The binder, a nanobody, covers a largely helical surface on its target, a HEPN domain-containing protein.

Target sequence: MTAQKIHLEKIKEHLQELKDAIAIGIEQRSATIGFHTSACAIDLIELYLHKTGKIPIGMQVKHEWFKRPKPGQKILPLAERNLKSDFPHKLAIIELLYSLEEKRNKLIYGHSTPPEIKQTLETFEKLQHILTEMLTAAGENFENAND

Starting nanobody: QVQLVESGGGSVQAGGSLRLSCAASGNTSIGMLFGWFRQAPGKEREGVAALDSLDGTTYYADSVKGRFTVSLDNAKNTVYLQMNSLKPEDTALYYCAATPTPLLGNKLDPGRYHYWGQGTQVTVSA

A model of the two together, with the target as the first chain:
Amino acid sequence: MTAQKIHLEKIKEHLQELKDAIAIGIEQRSATIGFHTSACAIDLIELYLHKTGKIPIGMQVKHEWFKRPKPGQKILPLAERNLKSDFPHKLAIIELLYSLEEKRNKLIYGHSTPPEIKQTLETFEKLQHILTEMLTAAGENFENAND
Amino acid sequence: QVQLVESGGGSVQAGGSLRLSCAASGNTSIGMLFGWFRQAPGKEREGVAALDSLDGTTYYADSVKGRFTVSLDNAKNTVYLQMNSLKPEDTALYYCAATPTPLLGNKLDPGRYHYWGQGTQVTVSA
């Protein structure tokens, strides 16, 4: 099974878990939503970066890279230090990943309101849309890529 | 890019059947929601049926439930709309559409779909 096929299978698994969680009820599955939106967004950007050669082979993207810097922070954010390559919609994607990460732990470990859970889903859907479009645009070269 | 090409439209008498086909090409390997839409002259485009390729879930407008069936042939990357018990009010230009599988919202909302075919005409005579 190729590395691309493994990424695609993981993305589909996360999407299915999110679809099932929504059908059960977002208030009853907030931890599931928090975990799988984060994991799926990371798998999507990681797949794109590997397929376009924007990160070294074997490098993993981590959700912790997208902790938003505090006002006045002197140390460069992990996202800037780890993602130096340019790619379409980079600033918008990073902002959405920051927004997603800000709510992740509250959904997983704390108590979240239905509006907060819906906002997390909406943030994820924006990421999903952008990254899927980028993957689709890159897809004409997929068949020549190493597995 | 995803490209969608509809076929199978035509003229039929009320009570008859037609099967529309939508051949999808391009990168559709990430889960897609495929939708069928229709537009009669002077009316807004409306959702008819949709199929989520992630798990095969289907969605139908109330006006077509029990008469229309949407299906997917993964090997051919082709979506079908089987239309039975056709009525004159089913007369319209039918479009195939696709979008990355949405988690929220109405699956039959044309505003949610990014990729569109050019349409195939269905005409149902009284």

Residues are numbered sequentially, not by an antibody scheme. At the start, CDR1 lies against target Lys12, Thr132, Leu135 and Thr136, and CDR2 covers the stretch from target Lys12 to Lys19. CDR3 reaches target Leu18, Ile22 and the helix face from Leu121 to Glu133. All structures and outcomes here are computed predictions, and no binding has been measured.

## Round 1

Applied to the starting design, Gly31Leu + Thr101Leu is predicted to favor binding. Binder Leu31 rests against target Lys12, which glycine only grazes, while position 101 keeps its backbone hydrogen bond to target Gln128. The added packing may outweigh backbone hydrogen bonds lost at binder Gln1 and Ser29, though neither swap is tested alone. This variant becomes the running best.

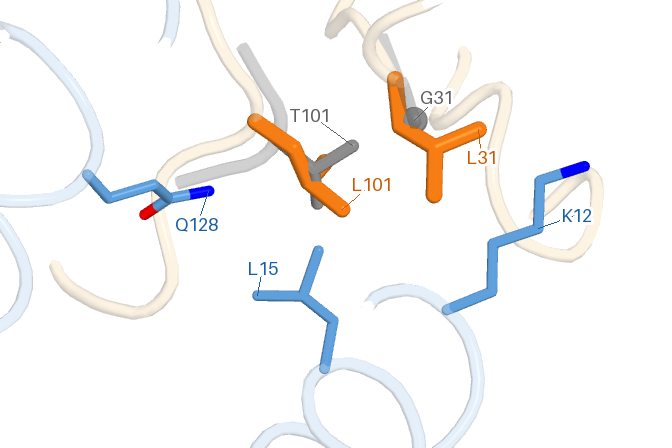
Thr101Leu and Gly31Leu, with old side chains gray, new ones orange, and target Lys12, Leu15 and Gln128 blue. Throughout, dashed lines are the polar contacts of just the one model drawn; the text follows the consensus of the predictions, so the two can differ.

## Round 2

In the model, Ile30Val + Tyr59Ser + Leu103Ile seems to hurt binding badly. The shorter Val30 loses packing with target Thr132 and Leu135, and Ser59 loses a faint contact with target Lys19. Ile103 keeps target Phe124 and gains Glu125 but leaves Leu18 and Ile22, and the pose shifts. Lost hydrophobic contact in two loops is a likely cause.

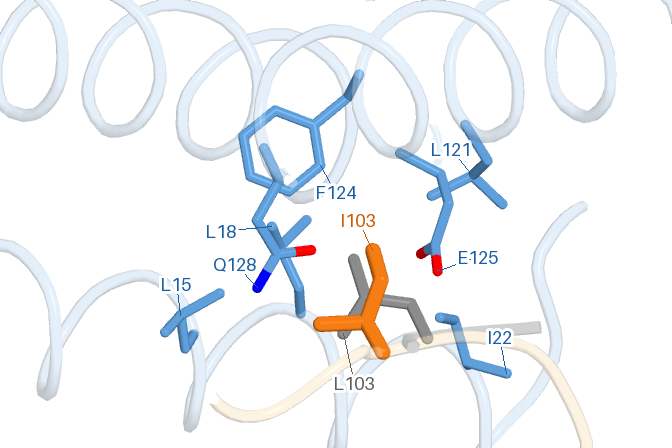
Leu103Ile among target Leu18, Ile22, Phe124 and Glu125.

## Round 3

If Leu31Ile + Leu54Ile + Leu103Ile is made, the nanobody is expected to bind far worse. The leucines it replaces cover target Lys12, Leu15, Gln16, Leu18, Ile22 and Phe124. Isoleucine branches closer to the backbone and may fit less well, but no reliable pose emerges to show where.

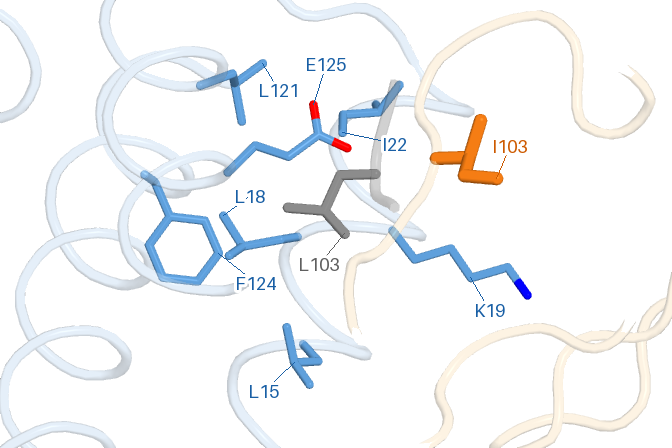
Leu103Ile laid onto the earlier pose, near target Leu18, Ile22 and Phe124.

## Round 4

The modelled interface after Ile30Leu is plausibly more stable. Binder Ile30 lies against target Thr132 and Leu135, whereas Leu30 keeps Leu135 and reaches target Leu8 and Leu44. The two side chains are equal in size, so the gain probably comes from shape, with leucine's more distant branch fitting this hydrophobic patch. The swap is carried forward.

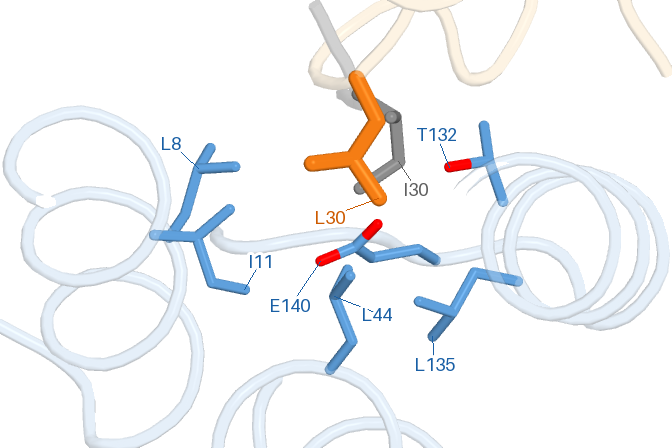
Ile30Leu with target Leu8, Ile11, Leu44, Thr132 and Leu135.

## Round 5

The predicted affinity conferred by Asn27Arg + Leu30Gln + Met32Ala falls far below that of the running best. The swaps remove an asparagine that hydrogen-bonds to the backbone of target Leu135, make position 30 polar, and trim a side chain resting on target Lys12 and Leu15. Any of these could be costly, and the variant cannot be placed with confidence.

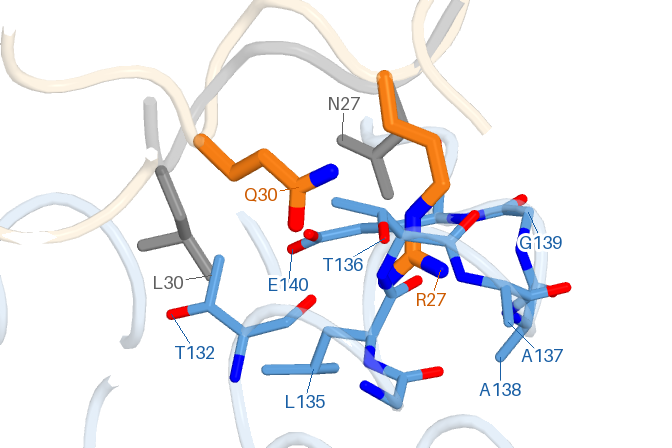
Leu30Gln and Asn27Arg superimposed on the earlier pose, beside target Thr132, Leu135 and Thr136.

## Round 6

Applied to the running best, Met32Phe + Leu101Gly + Pro102Ser is computed to favor binding. Phe32 covers target Lys12 and Leu15 as methionine does, and position 102 still only brushes target Glu125. The backbone hydrogen bond at position 101 moves from target Gln128 to His129, while binder Pro100 and His114 gain hydrogen bonds to Gln128 and His129, respectively. Glycine and serine may let CDR3 settle more comfortably, but the credit cannot be divided. All three swaps are kept.

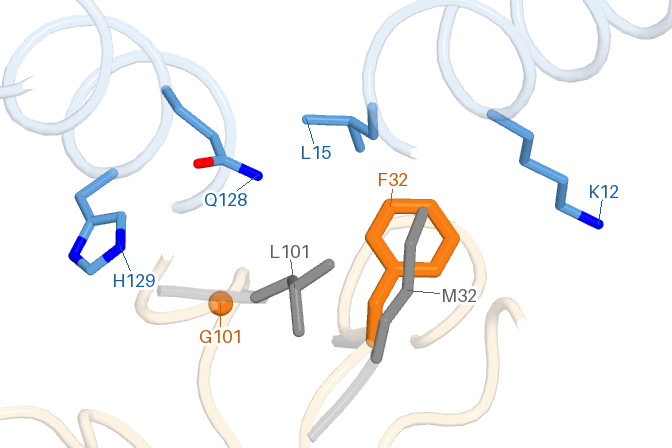
Met32Phe and Leu101Gly with target Lys12, Leu15, Gln128 and His129.

## Round 7

Phe32Ser + Leu104Asp + His114Asn seems to hurt predicted binding severely. In the running best, Phe32 covers target Lys12 and Leu15, Leu104 meets target Ile22, Lys118 and Leu121, and His114 bonds to target His129. The variant has no dependable pose, perhaps because a small polar group and a charge are poor substitutes for nonpolar packing.

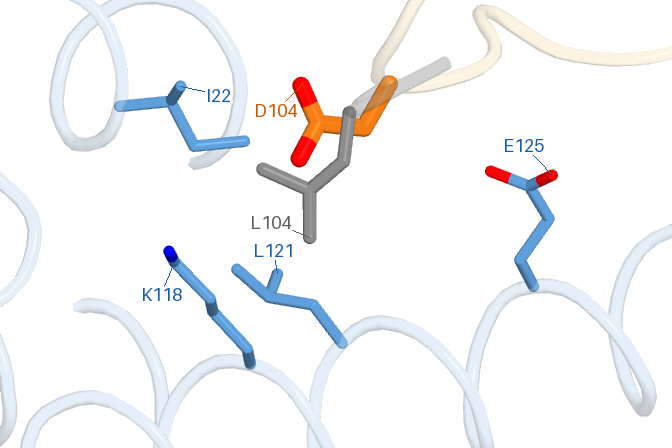
Leu104Asp laid onto the earlier pose, near target Ile22, Lys118, Leu121 and Glu125.

## Round 8

If Leu54Ala + Pro100Thr + His114Phe is made, the nanobody is predicted to bind much worse. Ala54 no longer reaches target Lys12 and Leu15. Thr100 stops packing against target His129, and Phe114 touches that histidine but cannot hydrogen-bond to it. Binder Asp55 and Gly101 also lose hydrogen bonds, suggesting a cost to both CDR2 and CDR3.

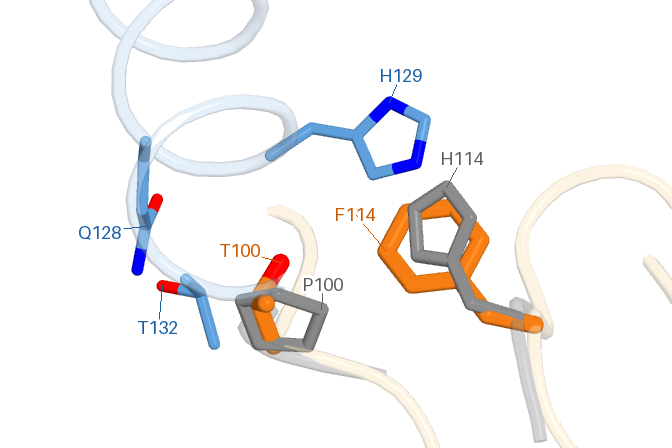
Pro100Thr and His114Phe with target Gln128, His129 and Thr132.

## Round 9

The computed interface after Leu31Gly + Gly101Thr + Ser102Ile is plausibly less stable. Positions 31 and 102 lose only glancing contacts, and the backbone bond at 101 returns from target His129 to Gln128. Binder Phe32 leaves target Lys12 and Leu15 for Thr132, so part of the cost may be indirect.

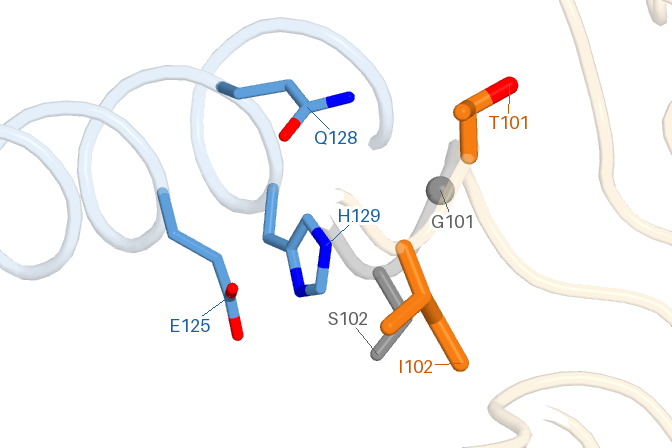
Gly101Thr and Ser102Ile beside target Glu125, Gln128 and His129.

## Round 10

The expected affinity conferred by Leu54Asp + Tyr115Lys trails that of the running best. Asp54 gives up packing against target Lys12 and Leu15, and neighboring binder Asp55 loses its hold on target Gln16. Lys115 trades a hydrogen bond to target Thr136 for a salt bridge with Glu133, which apparently does not compensate.

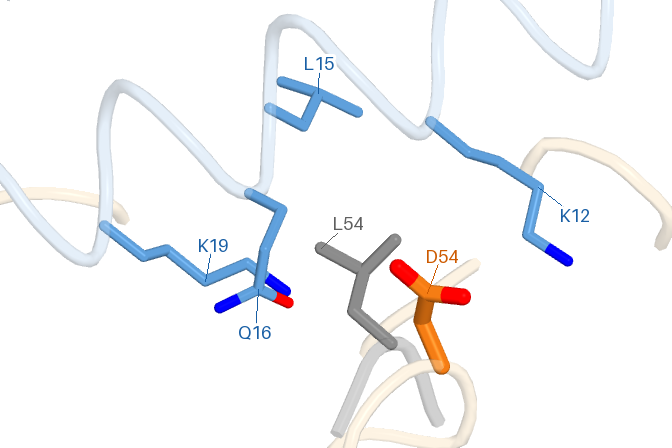
Leu54Asp with target Lys12, Leu15, Gln16 and Lys19.

## Round 11

Applied to the running best, Leu30Phe + Asp55Tyr + Ser102Ala is predicted to disfavor binding. Phe30 adds contact with target Leu47 and Thr132, and Ala102 changes little. Tyr55 hydrogen-bonds to target Asp20 and the Gln16 backbone but forfeits the salt bridge with Lys19, which also loses its bond to binder Thr57. Leaving that lysine with fewer partners may outweigh the extra packing.

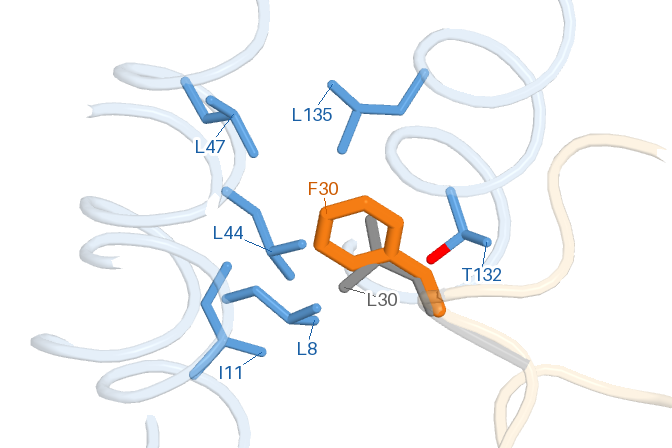
Leu30Phe among target Leu8, Ile11, Leu44, Leu47 and Leu135.

## Round 12

In the model, Asn27Asp + Phe32Asp + Gly101Arg seems to hurt binding greatly. Asp27 and Asp32 form salt bridges with target Lys51 and Lys12, respectively, in place of packing against Thr136, Lys12 and Leu15. Arg101 gains hydrogen bonds but brings its positive charge close to target Lys19. Repulsion and lost packing probably cost more than the new ion pairs return.

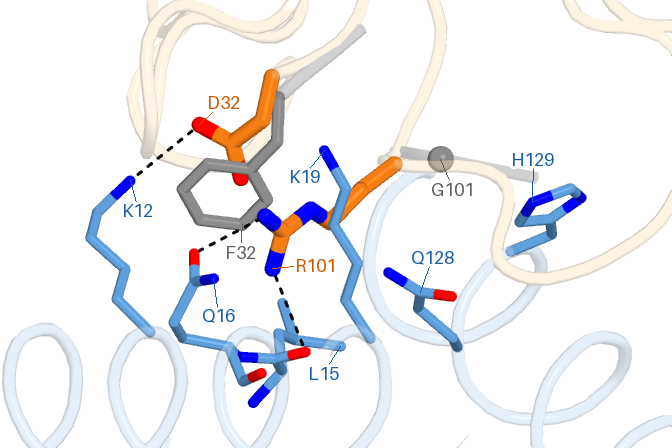
Gly101Arg and Phe32Asp with target Lys12, Leu15, Gln16 and Lys19.

## Round 13

If Asp55Glu + Gly101Ala is made, the nanobody is expected to bind worse. Glu55, one methylene longer, loses the salt bridge with target Lys19 and the hydrogen bond to Gln16, and approaches the like-charged Asp20. Ala101 loses the backbone bond to target His129. Both swaps are conservative, which suggests that exact geometry matters at one or both sites.

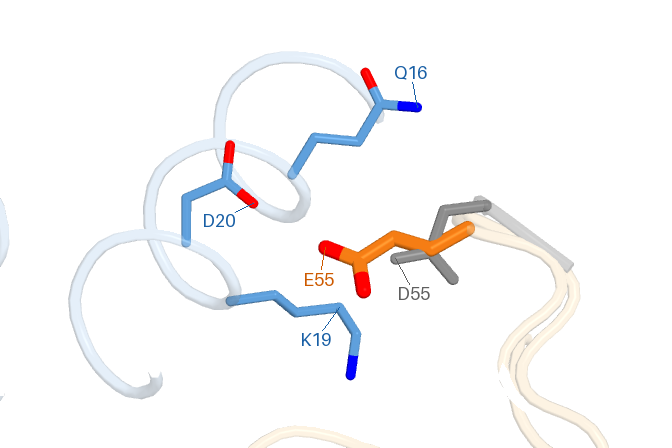
Asp55Glu near target Gln16, Lys19 and Asp20.

## Round 14

The modelled interface after Phe32Trp + Pro100Thr + His114Asp is plausibly far less stable. Trp32 keeps phenylalanine's partners, but Thr100 loses packing against target Gln128 and His129. Asp114 still hydrogen-bonds to target His129, yet no longer packs against it and sits near target Glu133, where repulsion is likely.

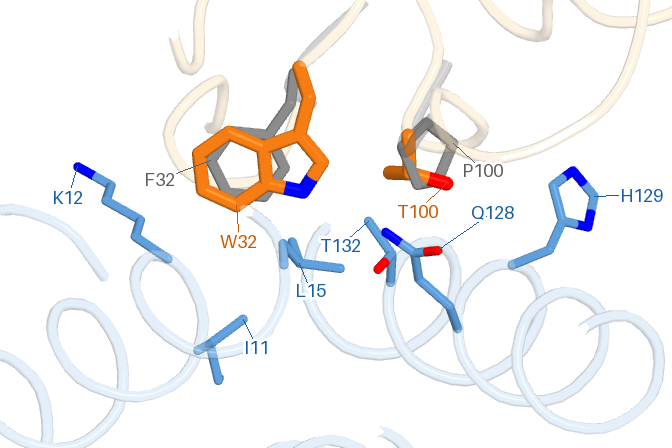
Pro100Thr and Phe32Trp with target Lys12, Leu15, Gln128, His129 and Thr132.

## Round 15

The predicted affinity conferred by Ser29Phe + Leu30Trp + Pro100Trp trails that of the running best by a wide margin. Phe29 meets target Leu8 and Phe142, Trp30 adds target Leu47, Thr132 and Phe142, and Trp100 reaches target Glu133. Meanwhile, binder Leu104 loses target Ile22 and Lys118. The bulky rings may disturb the fit elsewhere, though the contacts do not explain so large a drop.

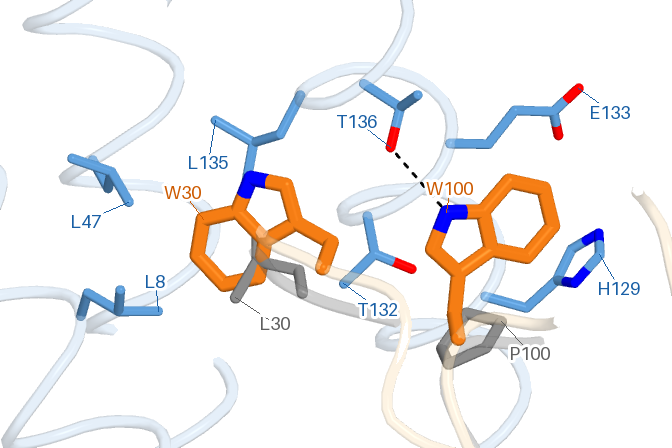
Leu30Trp and Pro100Trp with target Leu8, Leu47, His129, Glu133 and Leu135.

## The best design and what the target wants

The round 6 design is the best overall and is predicted to bind far better than the start, with a confidently modelled interface. It carries Ile30Leu + Gly31Leu + Met32Phe + Thr101Gly + Pro102Ser.

Final sequence: QVQLVESGGGSVQAGGSLRLSCAASGNTSLLFLFGWFRQAPGKEREGVAALDSLDGTTYYADSVKGRFTVSLDNAKNTVYLQMNSLKPEDTALYYCAATPGSLLGNKLDPGRYHYWGQGTQVTVSA

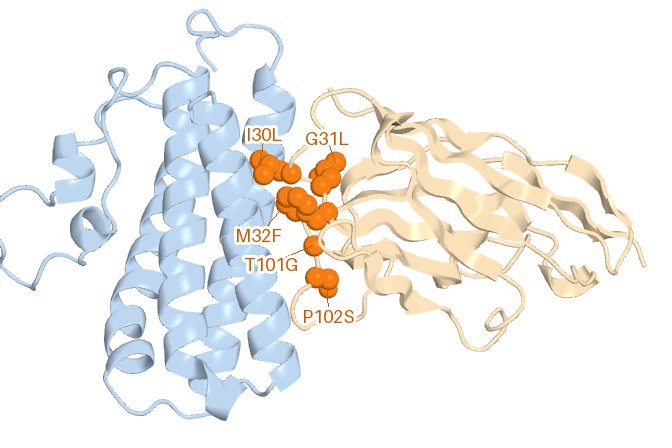
The whole final complex, with the target pale blue, the binder pale orange and side chains that differ from the start as orange spheres.

The predictions favor well-fitted hydrophobic side chains in all three loops. Binder Leu30, the only choice tested alone, suits target Leu8, Ile11, Leu44 and Leu135. Binder Phe32 and Leu54 cover target Lys12 and Leu15, while binder Leu103 and Leu104 cover the patch around target Leu18, Ile22, Leu121 and Phe124.

They also favor precisely placed polar groups. Binder Asp52, Asp55 and Thr57 surround target Lys19, and binder Pro100, Gly101 and His114 engage target Gln128 and His129, the first two bonding through their backbones. Binder Asn27 and Tyr115 add hydrogen bonds at target Leu135 and Thr136.

Judging from combined swaps, the predictions disfavor shrinking the hydrophobic anchors or making them polar, isoleucine at 103, aromatic bulk at 30, and like charges near target Lys19, Asp20 or Glu133. Added contacts or salt bridges do not appear to pay when they displace existing ones.